Designing an antibody Fv against a Bacteroidota copper chaperone

Our target is a copper chaperone from Bacteroidota, or possibly one domain of it: MKTIELKIPNLKCMGCVNTVHSNLKKMDGVVNVDSNLSTKTTVVEYDENIVTPEAMVKTLGSIGYPVE

Our starting binder is an antibody Fv: VH: EVQLVESGGGLVKPGGSLRLSCAASGFTFDKSVMSWVRQTPEKRLEWVATIMQKGAYKYFPDSVQGRFTISRDNAKNSLYLQMNSLRAEDTAVYYCARFVVKGGESYLDSWGQGTTVTVSS VL: DIVMTQTPLSLSVTPGQPASISCKSSQSLLNSDGNNYLNWYLQKPGQSPQLLIYLASNRFSGVPDRFSGSGSGTDFTLKISRVEAEDVGVYYCLQLVELPYTFGGGTKVEIK

Folding the sequences together gives this model.
Amino acid sequence: MKTIELKIPNLKCMGCVNTVHSNLKKMDGVVNVDSNLSTKTTVVEYDENIVTPEAMVKTLGSIGYPVE
Amino acid sequence: EVQLVESGGGLVKPGGSLRLSCAASGFTFDKSVMSWVRQTPEKRLEWVATIMQKGAYKYFPDSVQGRFTISRDNAKNSLYLQMNSLRAEDTAVYYCARFVVKGGESYLDSWGQGTTVTVSS
Amino acid sequence: DIVMTQTPLSLSVTPGQPASISCKSSQSLLNSDGNNYLNWYLQKPGQSPQLLIYLASNRFSGVPDRFSGSGSGTDFTLKISRVEAEDVGVYYCLQLVELPYTFGGGTKVEIK
């Protein structure tokens, strides 16, 4: 299990958080997702043998929430 | 049936402290984002605080940042607002509200009846 | 902070006549998901606020169809097609696109 912090500049509102969380939680290997609107960051706990940060970044970019 | 009941309001002197409580029922409290909103004597509505479902993240406007703390006890279905260093401009009716975030929807759908805080010498 | 400006400040309406309330924001409320995060509330005398419209144009459950919301970006309108006695109170708009969340100053609707 690993944890990563993703900086997401478009993370501005509670609806944004819901959209990001829903799409990340659908990915096999994602265990936990938490977001901070003050810092515009999402912390993901994941199984590194199942999913990669690159896959998360690609998914988020495709739905309008590109990672820095 | 969603119910939110605020308590703990009263008269307090400037610089004083007060703790508000909100008892929740009729919904899954630990899966809901919760907020405090206040209404001034001039009838303006002001957002005061929001707390995420697990209580790890909390948000405040600059006007109360550092003076107010929001907390929740999910085992007791209770929301709290600790107000310190109170000022005259904090005089208001304080509402507890459920913040619905669902599939891109975002709104405050349920509000309590409010509890009155008066800050006066 | 996003400033929300409501006009008019008050409105006196003959029963059965239409009413229109404007809410203008200092910044766009259109989010990257295509939604306008603008909600409308009614506070009836002696009551707490109740939700009428969310995402600019969607009626909340149980809200009569005489209420409609429209607009996008910075200019939003709430319309009541035929005002009834139960519609009196103060109407507020609220933006939820960006912290800090901010309300309009309110529009009082009365029956004359």

The site centres on the target's Cys13, Met14, Gly15 and Cys16. Around them lie Asn18 and Thr19 in a helix, Tyr65 in a loop, and a strand from Asp34 to Asn36 that leads into Leu37 and Ser38. Binder residues carry H: for the heavy chain or L: for the light, target residues have no prefix, and numbering is sequential along each chain.

All structures and shifts in binding here come from computation, not experiment. We compare each variant with the reference, the best design so far.

1. We begin with H:Tyr59Trp in CDR-H2 and L:Leu99Trp in CDR-L3. Both original residues rest against Leu37, and the tyrosine also hydrogen-bonds to its backbone. Computed binding goes down, and the variant cannot be placed reliably on the target. Two tryptophans may crowd Leu37, and the tyrosine's hydroxyl is lost too.

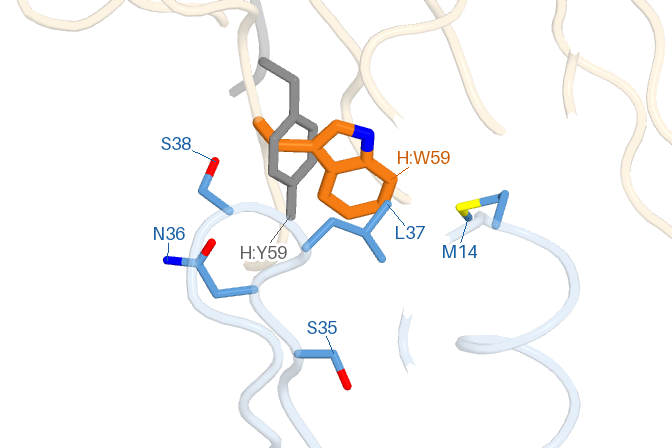
H:Tyr59Trp is shown with Asn36, Leu37 and Ser38, the old side chain in gray, the new in orange and target residues in blue. Here and below, any dashes link polar atoms that lie close in one sampled model; some don't hold up in repeat predictions, and the text doesn't count them.

2. Next come H:Val33Leu in CDR-H1 and H:Val101Lys in CDR-H3. The first valine grazes Met14, while the second lies against Met14 and Asn18. This is a poorer predicted binder, with no dependable structure to inspect. Extra bulk or a charge may be unwelcome beside the nonpolar methionine.

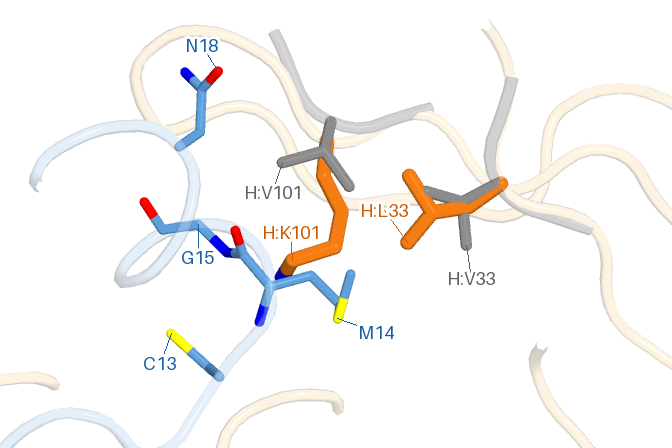
H:Val33Leu and H:Val101Lys are overlaid on the reference pose, with Met14 and Asn18.

3. Now take H:Tyr57Ala in CDR-H2 and L:Tyr37Met in CDR-L1. The heavy-chain ring covers Asp34, Ser35 and Asn36, and the light-chain ring meets Cys13 and Gly15. Predicted binding is reduced, and the new contacts are uncertain. Alanine probably leaves the strand uncovered, though we cannot separate the two changes.

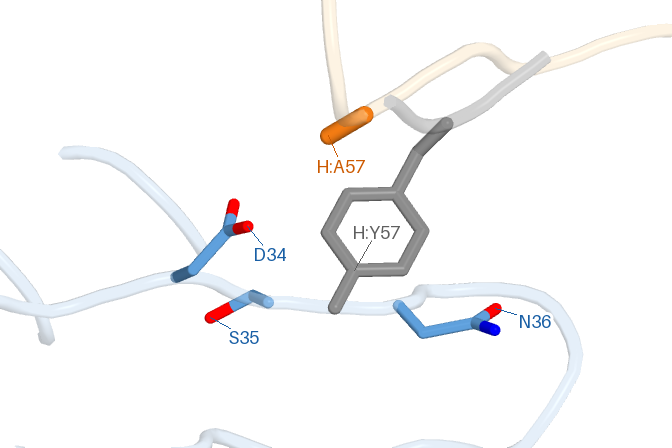
H:Tyr57Ala appears with Asp34, Ser35 and Asn36.

4. Within CDR-L3, we pair L:Leu99Tyr with L:Tyr101Phe. The leucine sits against Leu37, and the tyrosine lightly touches Cys13, Met14 and Leu37. The variant is inferior by the score and has no convincing pose. A ring may be too large at L:99, or the hydroxyl at L:101 may matter.

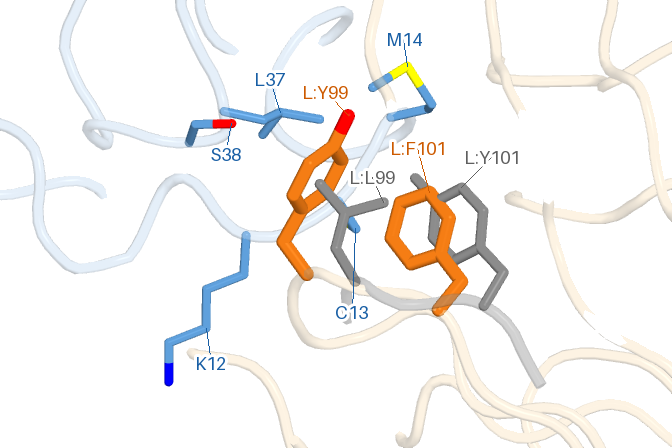
L:Leu99Tyr and L:Tyr101Phe are drawn with Cys13, Met14 and Leu37.

5. H:Tyr57Leu replaces the ring along the target's strand, while L:Leu96Trp replaces a CDR-L3 residue that just reaches Cys13. Computed binding falls, leaving the geometry unresolved. Leucine may cover the strand less well than a flat ring, and tryptophan may lack room.

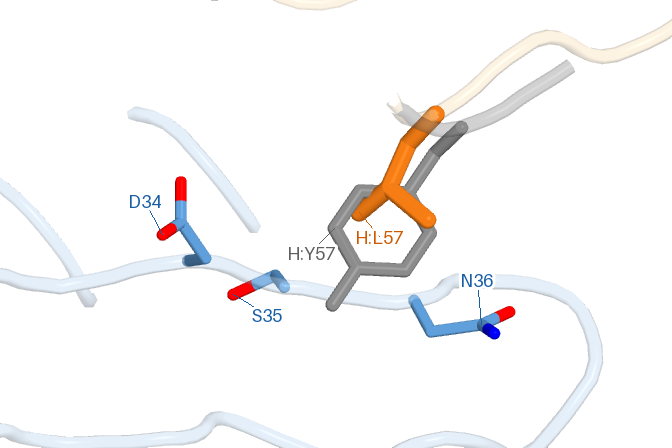
H:Tyr57Leu is shown with the strand from Asp34 to Asn36.

6. Consider L:Asn31Tyr in CDR-L1 with L:Glu98Trp in CDR-L3. The asparagine skims Cys13, Cys16 and Tyr65, and the glutamate brushes Lys12. We get a poorer predicted binder whose placement is unclear. Large rings may fit badly here, and removing a negative charge near a lysine could also cost something.

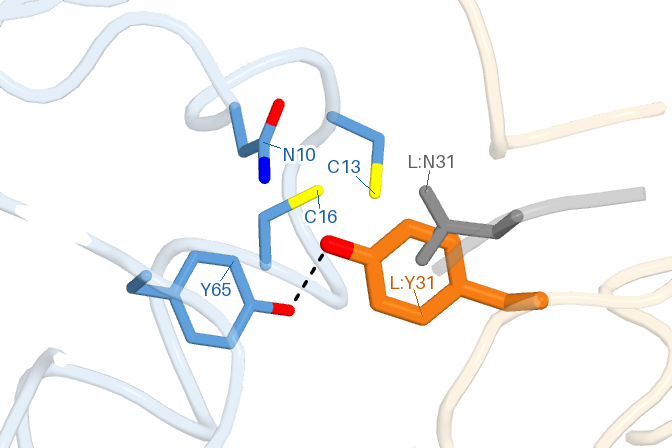
L:Asn31Tyr appears with Asn10, Cys13, Cys16 and Tyr65.

7. H:Val101Ile and H:Ser106Tyr both enlarge side chains in CDR-H3. The valine contacts Met14 and Asn18, and the serine grazes Met14 and Gly15. By the score, this variant is inferior. Without a trustworthy pose, we can only suspect that space around Met14 is tight.

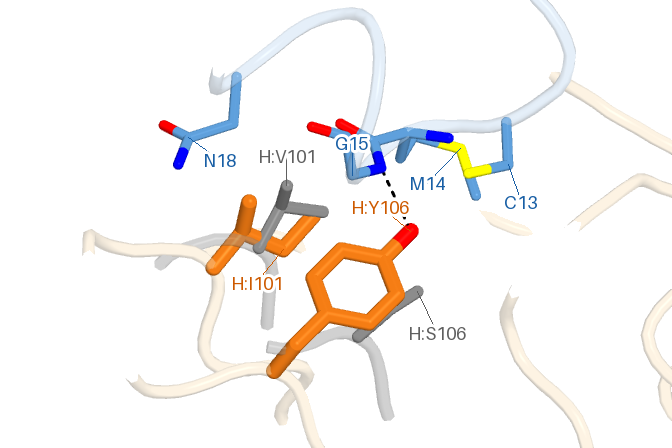
H:Val101Ile and H:Ser106Tyr are shown with Met14, Gly15 and Asn18.

8. We turn to H:Ala56Ile in CDR-H2 and H:Gly103Arg in CDR-H3. The alanine has no lasting contact, and the glycine only brushes Asn18. Predicted binding is essentially unchanged, so the starting design remains the reference. Isoleucine finds no partner and arginine merely brushes Asn18 in turn, suggesting that both positions have room to spare.

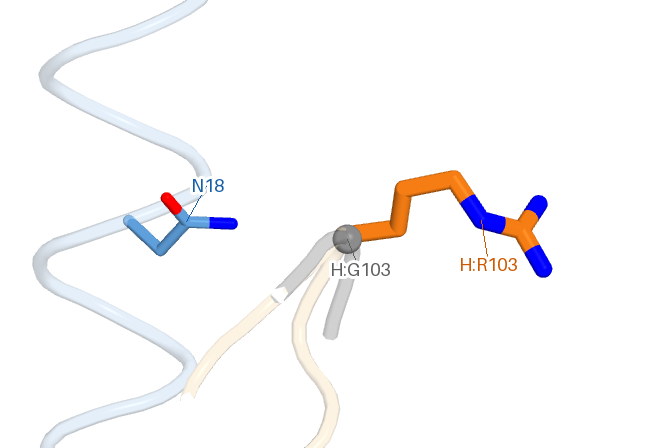
H:Gly103Arg is drawn with Asn18.

9. Here we combine H:Tyr59Ile with L:Tyr37Leu. The first tyrosine holds Leu37 through packing and a hydrogen bond, and the second lies on Cys13 and Gly15. Computed binding drops, and no reliable arrangement emerges. Isoleucine's side chain cannot supply that hydrogen bond, which is one plausible cause.

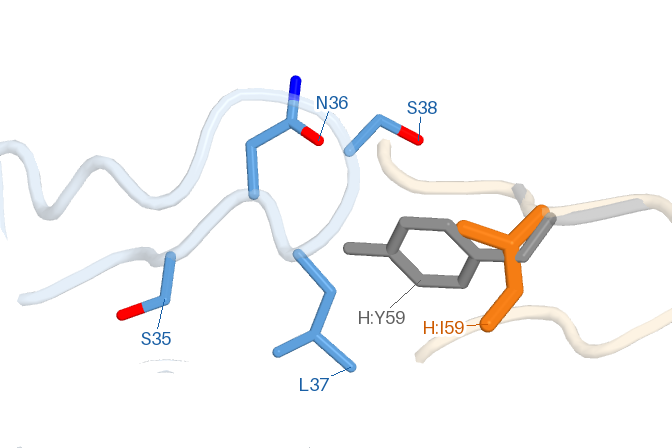
H:Tyr59Ile is overlaid on the reference pose, with Ser35 through Ser38.

10. The next pair is H:Ser106Pro and, in CDR-L1, L:Asp33Gln. The serine makes glancing contact with Met14 and Gly15, as the aspartate does with Tyr65. Predicted binding is reduced, and the interface cannot be read with confidence. Proline may distort CDR-H3, or the short acidic side chain may suit L:33 better.

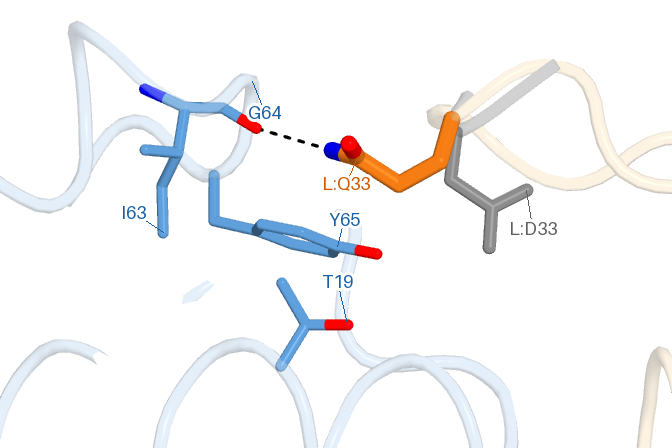
L:Asp33Gln appears with Thr19, Gly64 and Tyr65.

11. H:Tyr59Asn and L:Tyr101Ser exchange two rings for small polar groups. One tyrosine packs and hydrogen-bonds at Leu37, while the other skims Cys13, Met14 and Leu37. The result is a poorer predicted binder without a settled pose. Both replacements can form hydrogen bonds, but they probably lack tyrosine's reach and surface.

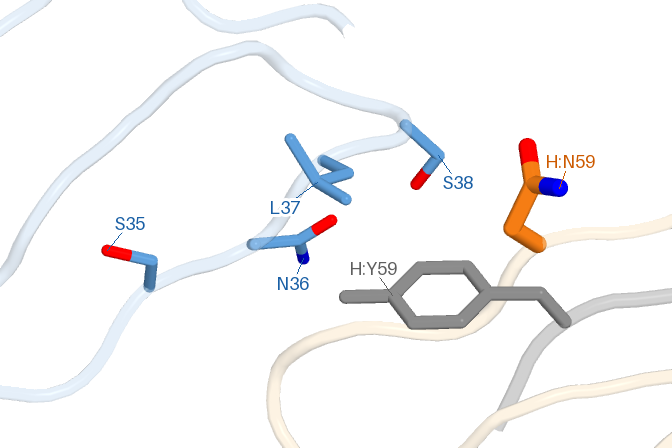
H:Tyr59Asn is shown with Asn36, Leu37 and Ser38.

12. Now we try H:Ala56Lys with L:Tyr37Gln. The alanine has no regular partner, and the tyrosine rests on Cys13 and Gly15. Computed binding goes up, and this becomes the reference. The lysine forms a salt bridge with Asp34, which isoleucine could not offer. The glutamine makes no lasting contact, yet its neighbours engage: L:Asn31 meets Cys13, L:Ser32 meets Tyr65, and L:Asp33 hydrogen-bonds to Thr19. Removing the ring may let CDR-L1 settle closer, so either change could contribute.

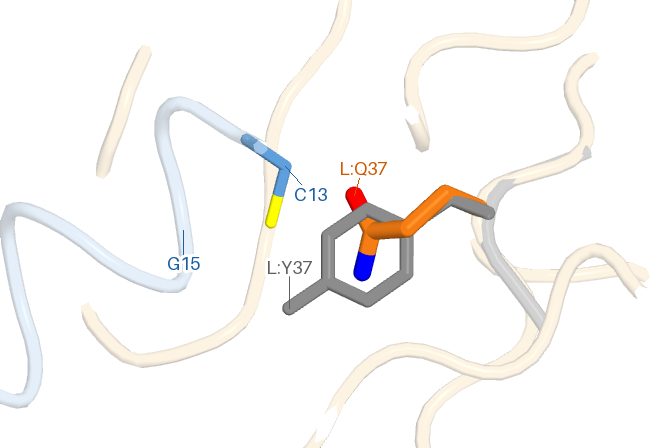
L:Tyr37Gln is drawn with Cys13 and Gly15.

13. To that design we add H:Met52Ile in CDR-H2 and H:Gly103Ile. The methionine lies against Met14, and in this reference the glycine's backbone hydrogen-bonds to Asn18. Predicted binding is greatly improved, and both changes carry forward. H:Ile103 trades that bond for packing against Asn18 and Thr19, while H:Ile52 only grazes Met14. Elsewhere, L:Ser32 gains a hydrogen bond to Asn10, and L:Glu98 leans on Lys12 and forms a salt bridge with Lys40, although H:Val101 loses its packing against Asn18. The gain may reflect both better coverage of the helix and a wider adjustment of the interface.

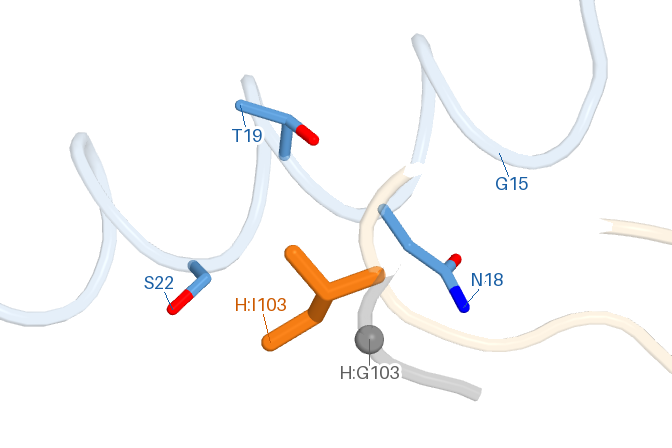
H:Gly103Ile appears with Gly15, Asn18, Thr19 and Ser22.

14. Next are H:Ser32Thr in CDR-H1 and L:Leu99Ile. The serine makes no consistent contact, and the leucine sits against Leu37. Computed binding stays about level, so neither change is kept. Threonine remains unengaged, isoleucine preserves the Leu37 contact, and H:Val101 gains a hydrogen bond from its backbone to Asn18 without evident benefit. L:99 seems to accept another aliphatic residue of the same size.

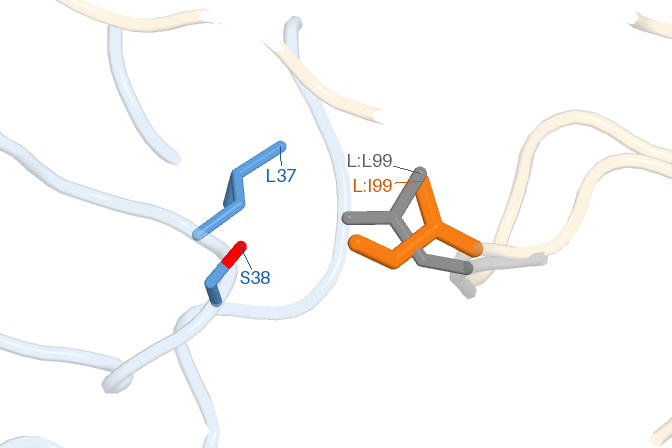
L:Leu99Ile is shown with Leu37 and Ser38.

15. Now take H:Ser106Glu with L:Gln37Val. The serine lightly touches Met14 and Gly15, and the glutamine has no stable partner. This variant is superior by the score and becomes the reference. Glutamate hydrogen-bonds to the backbone of Met14 and Gly15, while valine makes no lasting contact. Backbone NH groups exposed at the start of a helix suit a carboxylate, so glutamate is the likelier contributor, though it is never tested alone.

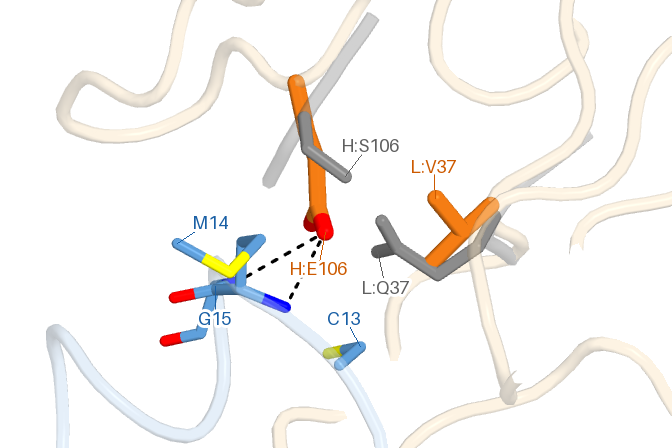
H:Ser106Glu and L:Gln37Val are drawn with Cys13, Met14 and Gly15.

That design is the best overall and a far better predicted binder than the start. It carries H:Met52Ile, H:Ala56Lys, H:Gly103Ile, H:Ser106Glu and L:Tyr37Val.

Here is its sequence: VH: EVQLVESGGGLVKPGGSLRLSCAASGFTFDKSVMSWVRQTPEKRLEWVATIIQKGKYKYFPDSVQGRFTISRDNAKNSLYLQMNSLRAEDTAVYYCARFVVKIGEEYLDSWGQGTTVTVSS VL: DIVMTQTPLSLSVTPGQPASISCKSSQSLLNSDGNNVLNWYLQKPGQSPQLLIYLASNRFSGVPDRFSGSGSGTDFTLKISRVEAEDVGVYYCLQLVELPYTFGGGTKVEIK

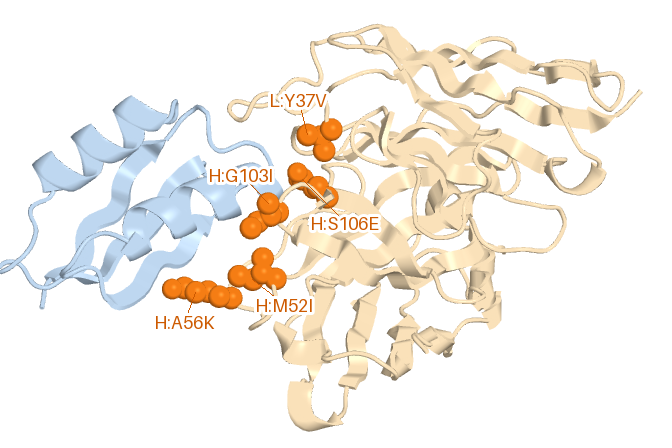
The whole final complex has the target in pale blue, the binder in pale orange and side chains that differ from the start as orange spheres.

So what does this target want? Because the changes come in pairs, each lesson is an inference. Along the strand and adjoining loop, the predictions favor a positive H:Lys56 opposite Asp34, aromatic H:Tyr57 across the strand, and H:Tyr59 with leucine or isoleucine at L:99 against Leu37. Around Met14, they favor nonpolar H:Val33, H:Phe99 and H:Val101, with acidic H:Glu106 accepting hydrogen bonds from the target's backbone. Isoleucines at H:52 and H:103 accompany the largest predicted gain, although neither is a main contact in the final model.

In the light chain, the predictions favor small polar residues: L:Asn31 at the two cysteines, L:Ser32 at Asn10 and Tyr65, and L:Asp33 at Thr19 and Tyr65. L:Glu98 lies against Lys12, and L:37 needs no ring. The predictions argue against replacing H:Tyr57 or H:Tyr59, enlarging the valines beside Met14, putting proline or tyrosine at H:106, and adding large aromatic side chains at L:31, L:96, L:98 or L:99.